Designing a minibinder for sigma-70

How does a small helical protein hold on to a surface where oily and charged side chains lie side by side? This site on RNA polymerase subunit sigma-70 from Bacillota mixes leucines and aromatic rings with acids and bases. Covering the oily parts is generally favorable, but a charge stripped of water needs a new partner.

The target sequence, possibly a single domain of the protein: MRSEEEIIDLIVNRDESVMSELMDKYQRPLMRLAMNMLDSEEDARECVNDTFYEVWKSVPQNRPKYLFAYSATICRHLICKRIEHDKALKRSSNVIELTSEMEQCIGREDNLPDGDEERLGELLDQFLKGVPVQKRNMFIQRYWYSEPIRTIAQLQGKSESTVKVTLHRMRKELKLFLENNDVEL

The starting binder, with 68 residues and three helices: SRERYERLQKAVIVIYVYYMGNSLSEESFEKAIEKIKEFLKRKGVSDEEAEELIAPLEQVFENAKKEQ

The predicted pose of the binder on its target:
Amino acid sequence: MRSEEEIIDLIVNRDESVMSELMDKYQRPLMRLAMNMLDSEEDARECVNDTFYEVWKSVPQNRPKYLFAYSATICRHLICKRIEHDKALKRSSNVIELTSEMEQCIGREDNLPDGDEERLGELLDQFLKGVPVQKRNMFIQRYWYSEPIRTIAQLQGKSESTVKVTLHRMRKELKLFLENNDVEL
Amino acid sequence: SRERYERLQKAVIVIYVYYMGNSLSEESFEKAIEKIKEFLKRKGVSDEEAEELIAPLEQVFENAKKEQ
């Protein structure tokens, strides 16, 4: 199989034959990502297929360093848009639902075993519940959805400078919160 | 399961932010990823699934470098 760099070069040169290799390489992990976020295998397949189309269209312009990371980011965005579209069909609202997905995770009962991932997840949930919703949304957009600062600023109606300062402070506050809860990594 | 995946996703974000802090250095990024891989290995996560969990953070790092 070709390296990610070789695949990117072929996409930039508009060689359509590379797309089958891209699908062979990424279909399974992208389906796993999509099935973790969607209830329907049919919907997941559609989002993954749309992801490959968007990679084909956008890679020449954006030239990512990490092709799978880039592809997975597109896939998460398409899944999010699909979830929001489905909610809009049931309601006439187009409010961002990123917090809604995270709030479902935050509100879950922790009746599973005492693993490190459960403790760290619970502490993150506690921390995010303790900050204003707009700051929480910025954090989620950055770390779940890998959004650039300019996109977060647009979505939140804030300046890029404000978003940068907010996230900078939140990273410091989270680290202090973890240390105050006896977390040493 | 979806619940386990979400907990792992939260955990890797926490580890990343803890080791990166506000750094943009390749050294800090490499250390953060190393610690995440060690954590995931202890949890029995395959190398393939670990790459999937790390991928959003690779994109975060690349975006942060472009934004400075």

All structures and binding effects here are computed rather than measured, so they may be mistaken. Each mutant is made from the best design so far, called the parent sequence, and compared with it.

1. Q: What does S1A+K43I do, at the binder's N-terminus and in helix 2? A: Predicted binding is essentially unchanged. Binder K43 forms a salt bridge with target E117 and rests against D116, while isoleucine keeps only a contact with E117. Binder position 1 just grazes target N36 either way. The salt bridge appears dispensable, and neither mutation is kept.

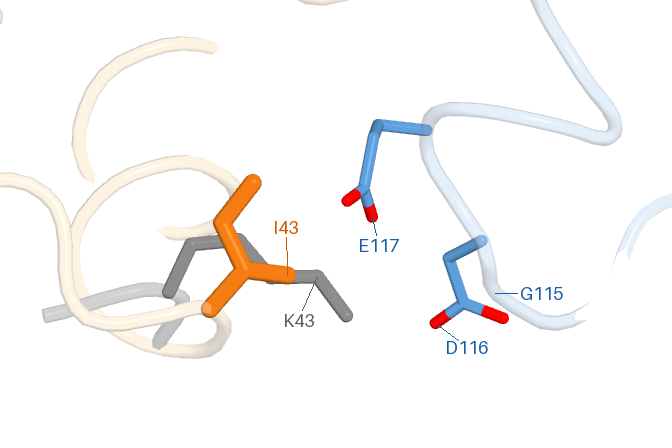
K43I beside target D116 and E117, with the old side chain gray, the new one orange and target residues blue. Throughout, dashed lines are the polar contacts of just the one model drawn; some don't hold up in repeat predictions, and the text doesn't count them.

2. Q: How does L8M+Q9S, in helix 1, fare? A: It comes out about level in the prediction and is set aside. Methionine lies against target E117 as leucine does, but serine loses glutamine's contact with target W144. Shortening binder position 9 has no evident cost in this pairing.

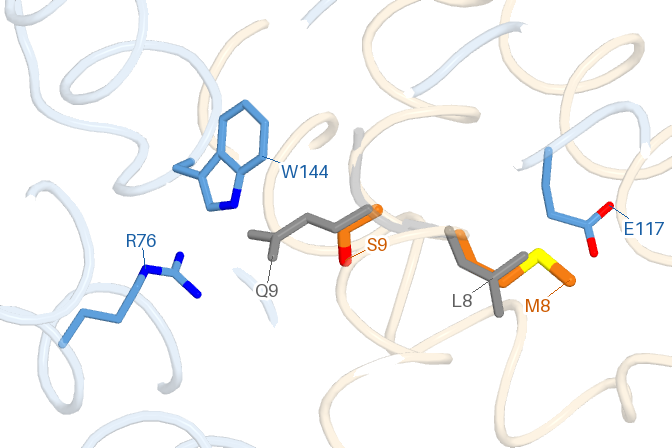
L8M and Q9S with target R76, E117 and W144.

3. Q: What about E3I+V60S, in helices 1 and 3? A: The modelled interface holds steady, so the parent sequence stays. Neither side chain at binder position 3 engages the target consistently. Binder V60 nestles against target R142, Y143 and S146, which the smaller serine only brushes, so valine's bulk seems to contribute little.

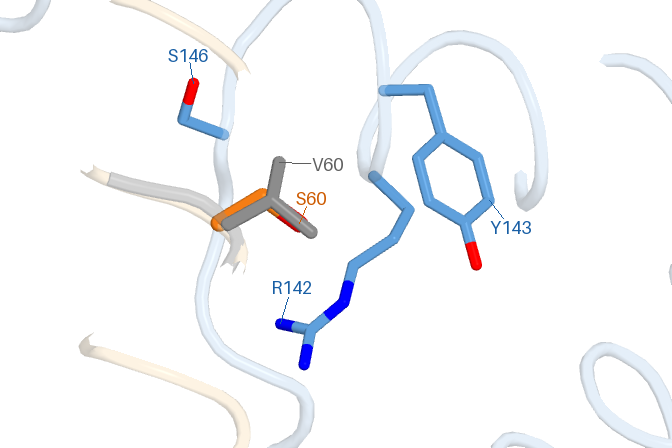
V60S next to target R142, Y143 and S146.

4. Q: Does removing a hydroxyl from helix 1 with Y5F matter? A: There is no clear predicted gain or loss, and the mutation is not kept. Binder Y5 leans on target N36 and hydrogen-bonds to R76. Phenylalanine cannot make that bond and only skims N36, suggesting that neither interaction is essential.

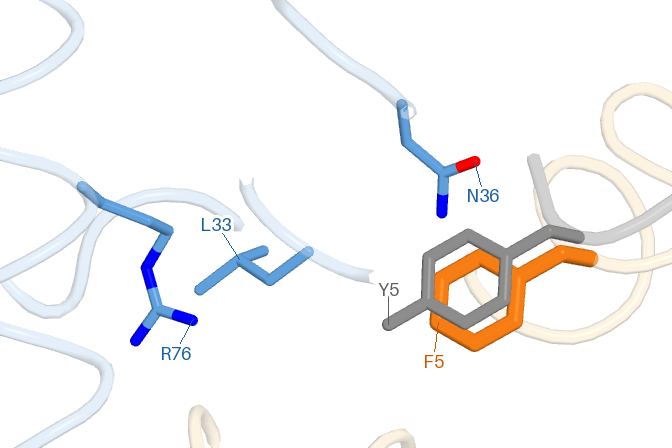
Y5F among target L33, N36 and R76.

5. Q: What follows from E6K, a charge reversal in helix 1? A: Predicted binding is improved, and E6K joins the parent sequence. The old glutamate grazes target C105 and the lysine grazes target Q104, which explains little. One helical turn away, however, binder K10 gains a hydrogen bond to the backbone of target C105. The benefit may be indirect, or may come from removing a negative charge near an acidic stretch of the target.

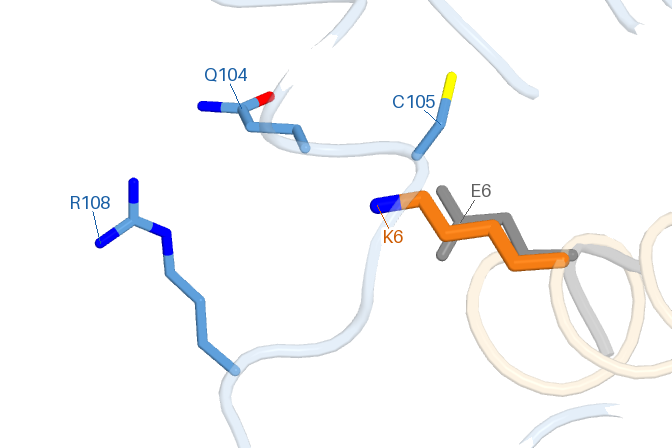
E6K with target Q104, C105 and R108.

6. Q: How does Y5F+V60T, in helices 1 and 3, compare? A: The modelled interface improves, and both mutations are carried forward. Either ring at binder position 5 rests on target N36. Threonine keeps valine's contacts with target R142 and Y143 and adds a hydrogen bond to the R142 backbone. Since Y5F alone is neutral in the starting design, V60T is the likelier contributor, though it is not tested alone. Threonine combines valine's branched shape with a hydroxyl, which may explain why the serine in mutant 3 brings no such gain.

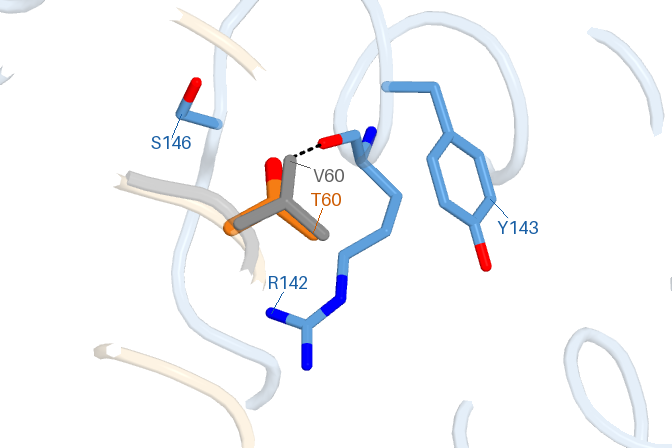
V60T alongside target R142, Y143 and S146.

7. Q: What happens with Y18F+N63F, placing phenylalanines in helices 1 and 3? A: This mutant comes out behind in the prediction and is dropped. Binder F18 still meets target K175 and L185, adding a contact with L178 and a hydrogen bond from its own backbone to K175. Binder F63 lies against target S146 and P148 but forfeits asparagine's hydrogen bond to the S146 backbone. Leaving that backbone group without its partner is a plausible cause, although the mutations are not separated.

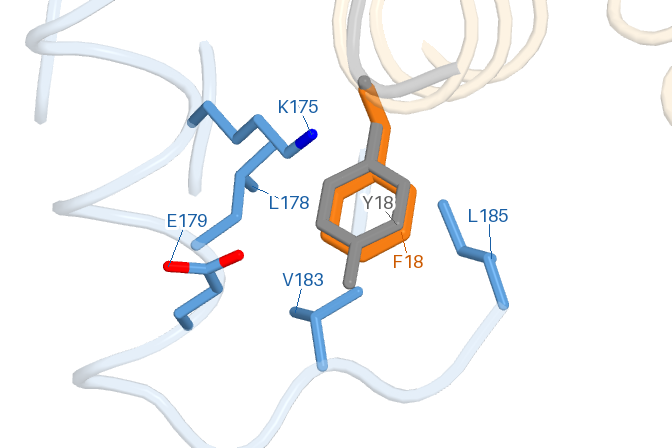
Y18F near target K175, L178, E179 and L185.

8. Q: What is the effect of Y19V, at the end of helix 1? A: Predicted binding stays about the same, as does the parent sequence. Binder Y19 touches target L185 and hydrogen-bonds to its backbone, whereas valine makes no lasting contact. Other residues may compensate, since binder K35 now reaches target L185 and binder Y18 picks up target L178 and E179.

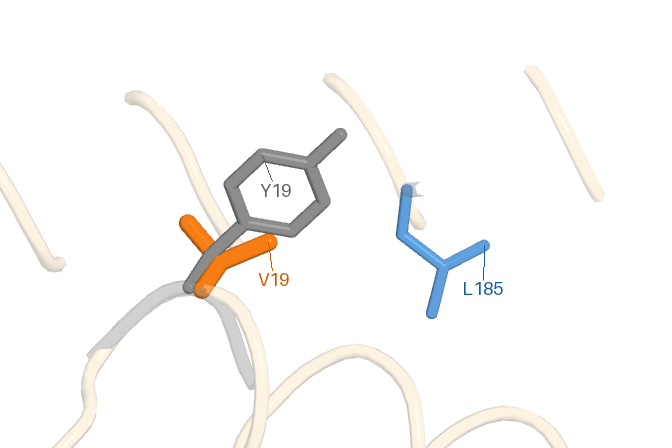
Y19V beside target L185.

9. Q: And P56K, which replaces a proline in helix 3? A: The prediction is roughly a tie, so proline stays. Lysine loses the ring's contact with target R76, but the hydrogen bond to target S146 survives. That bond comes from the binder's backbone, which may be why such a different side chain is tolerated.

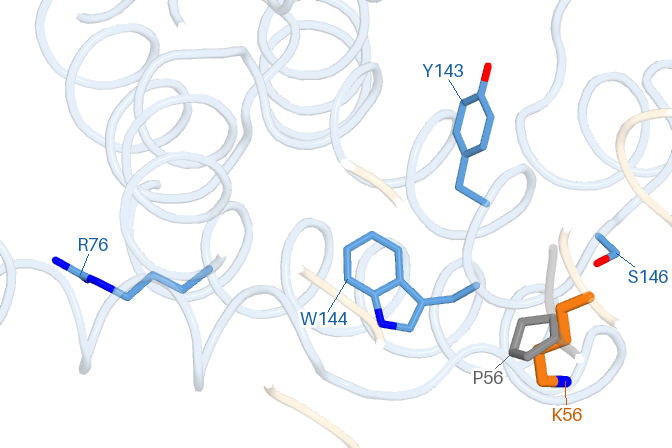
P56K with target R76, Y143, W144 and S146.

10. Q: What does E67N do, near the end of helix 3? A: Predicted binding is reduced, and the mutation is rejected. Binder E67 forms a salt bridge with target R142, touches I149 and hydrogen-bonds to the I149 backbone. The shorter, neutral asparagine loses all of this and merely brushes target K164. Glutamate's reach and charge probably let it satisfy the arginine and the backbone at once.

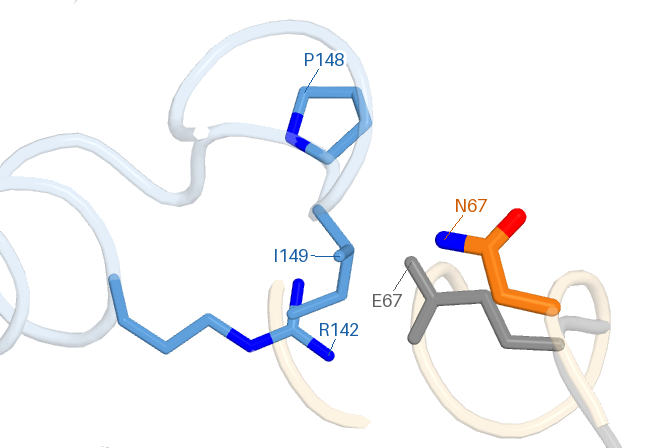
E67N by target R142, P148 and I149.

11. Q: How does Y18K, in helix 1, turn out? A: The modelled interface is about as good as before, and the parent sequence stands. Lysine keeps tyrosine's contact with target L185 but not with target K175, while binder F39 gains a contact with target L120. An aromatic ring appears optional at binder position 18.

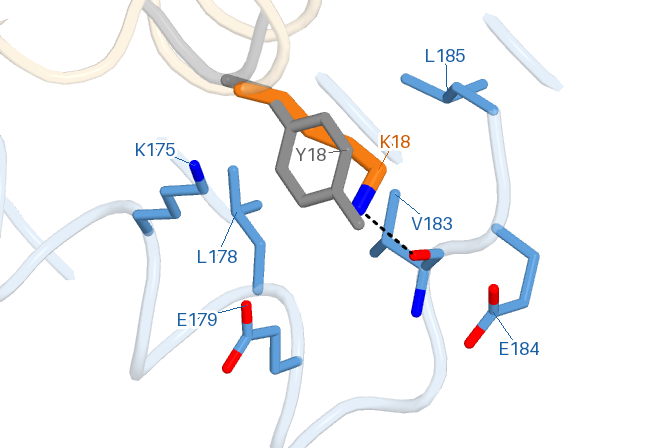
Y18K among target K175, L178, E179 and L185.

12. Q: What comes of G21A, in the loop after helix 1? A: The result is a predicted loss, so glycine stays. Alanine presses against target R171 and K175, where glycine only skims R171. Next door, however, binder N22 loses both its hydrogen bond and its packing with target H168. Glycine allows backbone shapes that alanine disfavors, so the added methyl may shift the loop and pull binder N22 out of place.

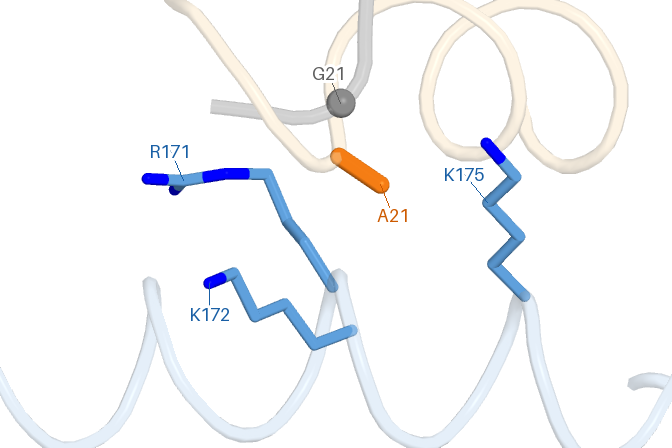
G21A with target R171, K172 and K175.

13. Q: Where does Y18G+K43S, in helices 1 and 2, land? A: It lands about even in the prediction and is not kept. Glycine retains only faint contact with target K175, L178 and L185, and neighboring binder Y19 loses its hydrogen bond to target L185. Binder K43 has no stable partner in this parent sequence, and serine hardly reaches target E117. Both positions again look tolerant.

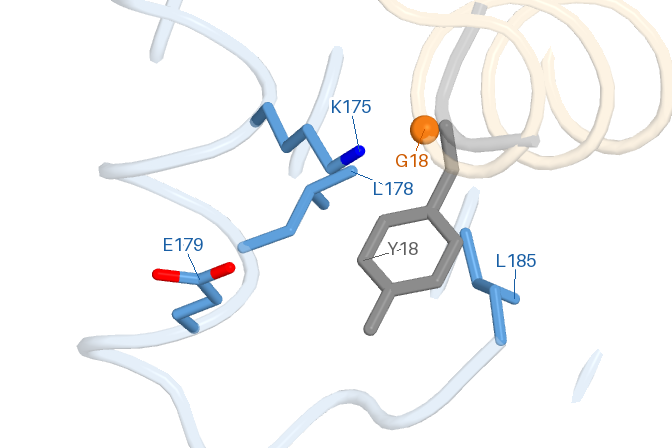
Y18G near target K175, L178, E179 and L185.

14. Q: What happens when helix 3 carries E58F+E67F? A: The modelled interface deteriorates sharply, and the pair is discarded. Binder position 58 rests on target Y66 either way. Binder F67 settles against target P148 and R150, but a ring cannot replace the salt bridge to R142 or the hydrogen bond to I149. This fits the result for E67N, although E58F may share responsibility for the size of the drop.

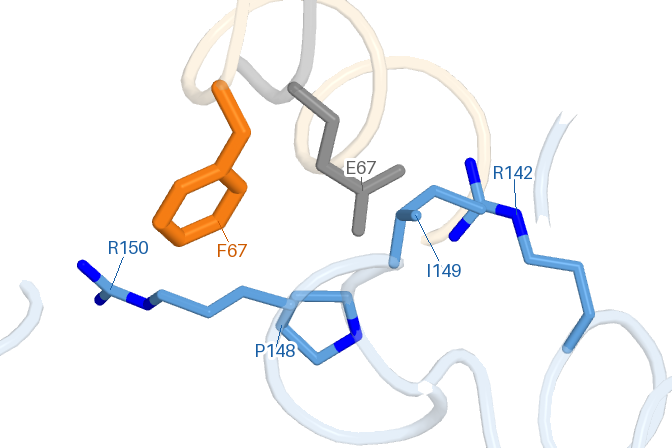
E67F with target R142, P148, I149 and R150.

15. Q: How about A11P+E67L, in helices 1 and 3? A: There is a large predicted loss, and neither mutation is kept. Binder L67 still touches target I149 but makes none of glutamate's polar bonds. Binder P11 keeps alanine's contact with target L120 and adds E117, yet proline lacks the backbone NH needed in the middle of a helix. Helix strain and the missing carboxylate could both contribute.

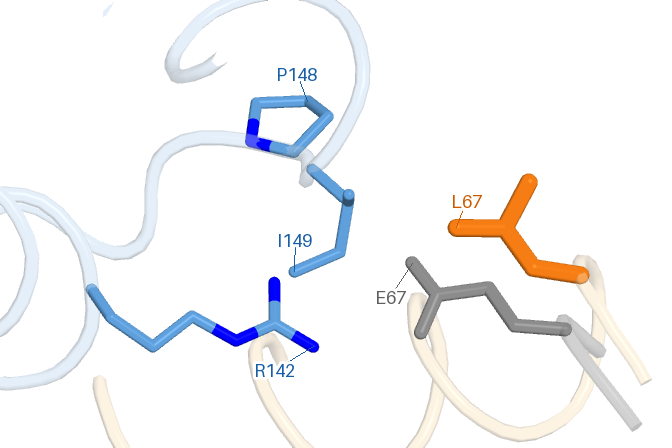
E67L beside target R142, P148 and I149.

16. Q: Does V14A, in helix 1, make a difference? A: Predicted binding is effectively unchanged, and valine stays. Binder V14 sits among target L120, L124 and L178, while alanine only grazes L120 and L178. Binder Y18 gains interactions with target K175, L178 and E179, perhaps offsetting the looser hydrophobic fit.

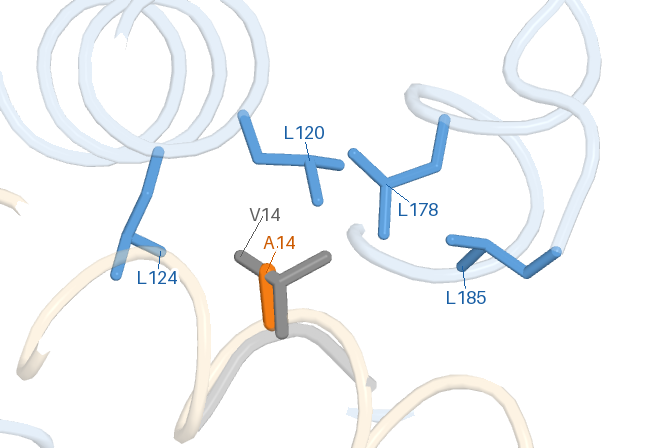
V14A among target L120, L124, L178 and L185.

17. Q: What does K6Y+I15N do to helix 1's interface? A: It comes out ahead in the prediction and becomes the parent sequence. Where lysine only brushes target Q104, tyrosine lies against target M102, C105 and W144, a sulfur-rich and aromatic patch that generally suits a ring. Binder N15 keeps isoleucine's contact with target L185 but loses L120. Binder K43 also gains a salt bridge with target D116. The ring is a tempting explanation, but neither mutation is tested alone.

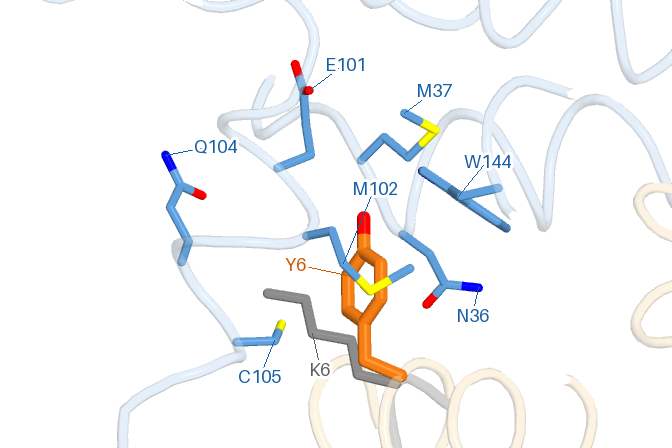
K6Y with target M102, Q104, C105 and W144.

18. Q: What is the outcome of Y6I+F39N, in helices 1 and 2? A: The prediction hardly moves, and the parent sequence is retained. Isoleucine trades tyrosine's close fit for glancing contacts with target E101, C105 and W144. Binder N39 gives up phenylalanine's contacts with target E117 and L120. The contacts do not explain this tolerance, which cautions against crediting the previous gain to binder Y6 alone.

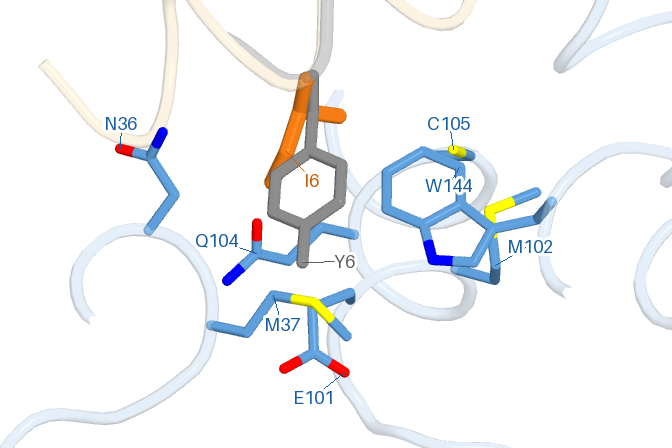
Y6I near target E101, M102, C105 and W144.

The best design is mutant 17, which differs from the start by Y5F+E6Y+I15N+V60T. Its predicted binding is greatly improved over the starting design, and its interface is modelled with confidence.

Its sequence: SRERFYRLQKAVIVNYVYYMGNSLSEESFEKAIEKIKEFLKRKGVSDEEAEELIAPLEQTFENAKKEQ

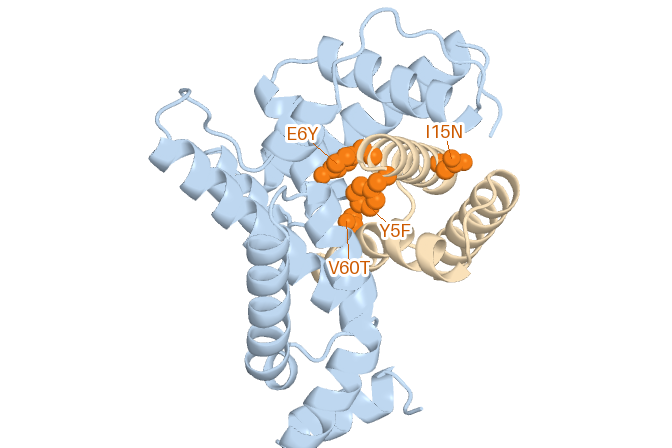
The whole final complex, with the target pale blue, the binder pale orange and side chains that differ from the start as orange spheres.

So what does this target want from a binder? Most clearly, the predictions favor glutamate at binder position 67, paired with target R142 and the I149 backbone. Every mutant that replaces it falls behind. They also favor glycine at binder position 21, apparently to keep binder N22 on target H168. With less certainty, because the evidence comes from paired mutations, they favor threonine at binder position 60 and asparagine at 63, which bond to the target backbone at R142 and S146.

Helix 1 supplies much of the modelled hydrophobic contact. Binder I13 and V17 lie on target F139 and Y143, and nearby binder R7 and K10 form salt bridges with target E118 and D125, though none of these positions is varied. At binder position 6, the predictions favor moving away from glutamate, with no clear need for a ring. Binder positions 14, 18, 19, 43 and 56 each tolerate substitution with little predicted effect.

The predictions argue against trading well-placed polar bonds in helix 3 for hydrophobic bulk, against enlarging the loop glycine, and possibly against proline within helix 1. On this surface, they favor keeping charged and backbone groups paired over simply adding contact.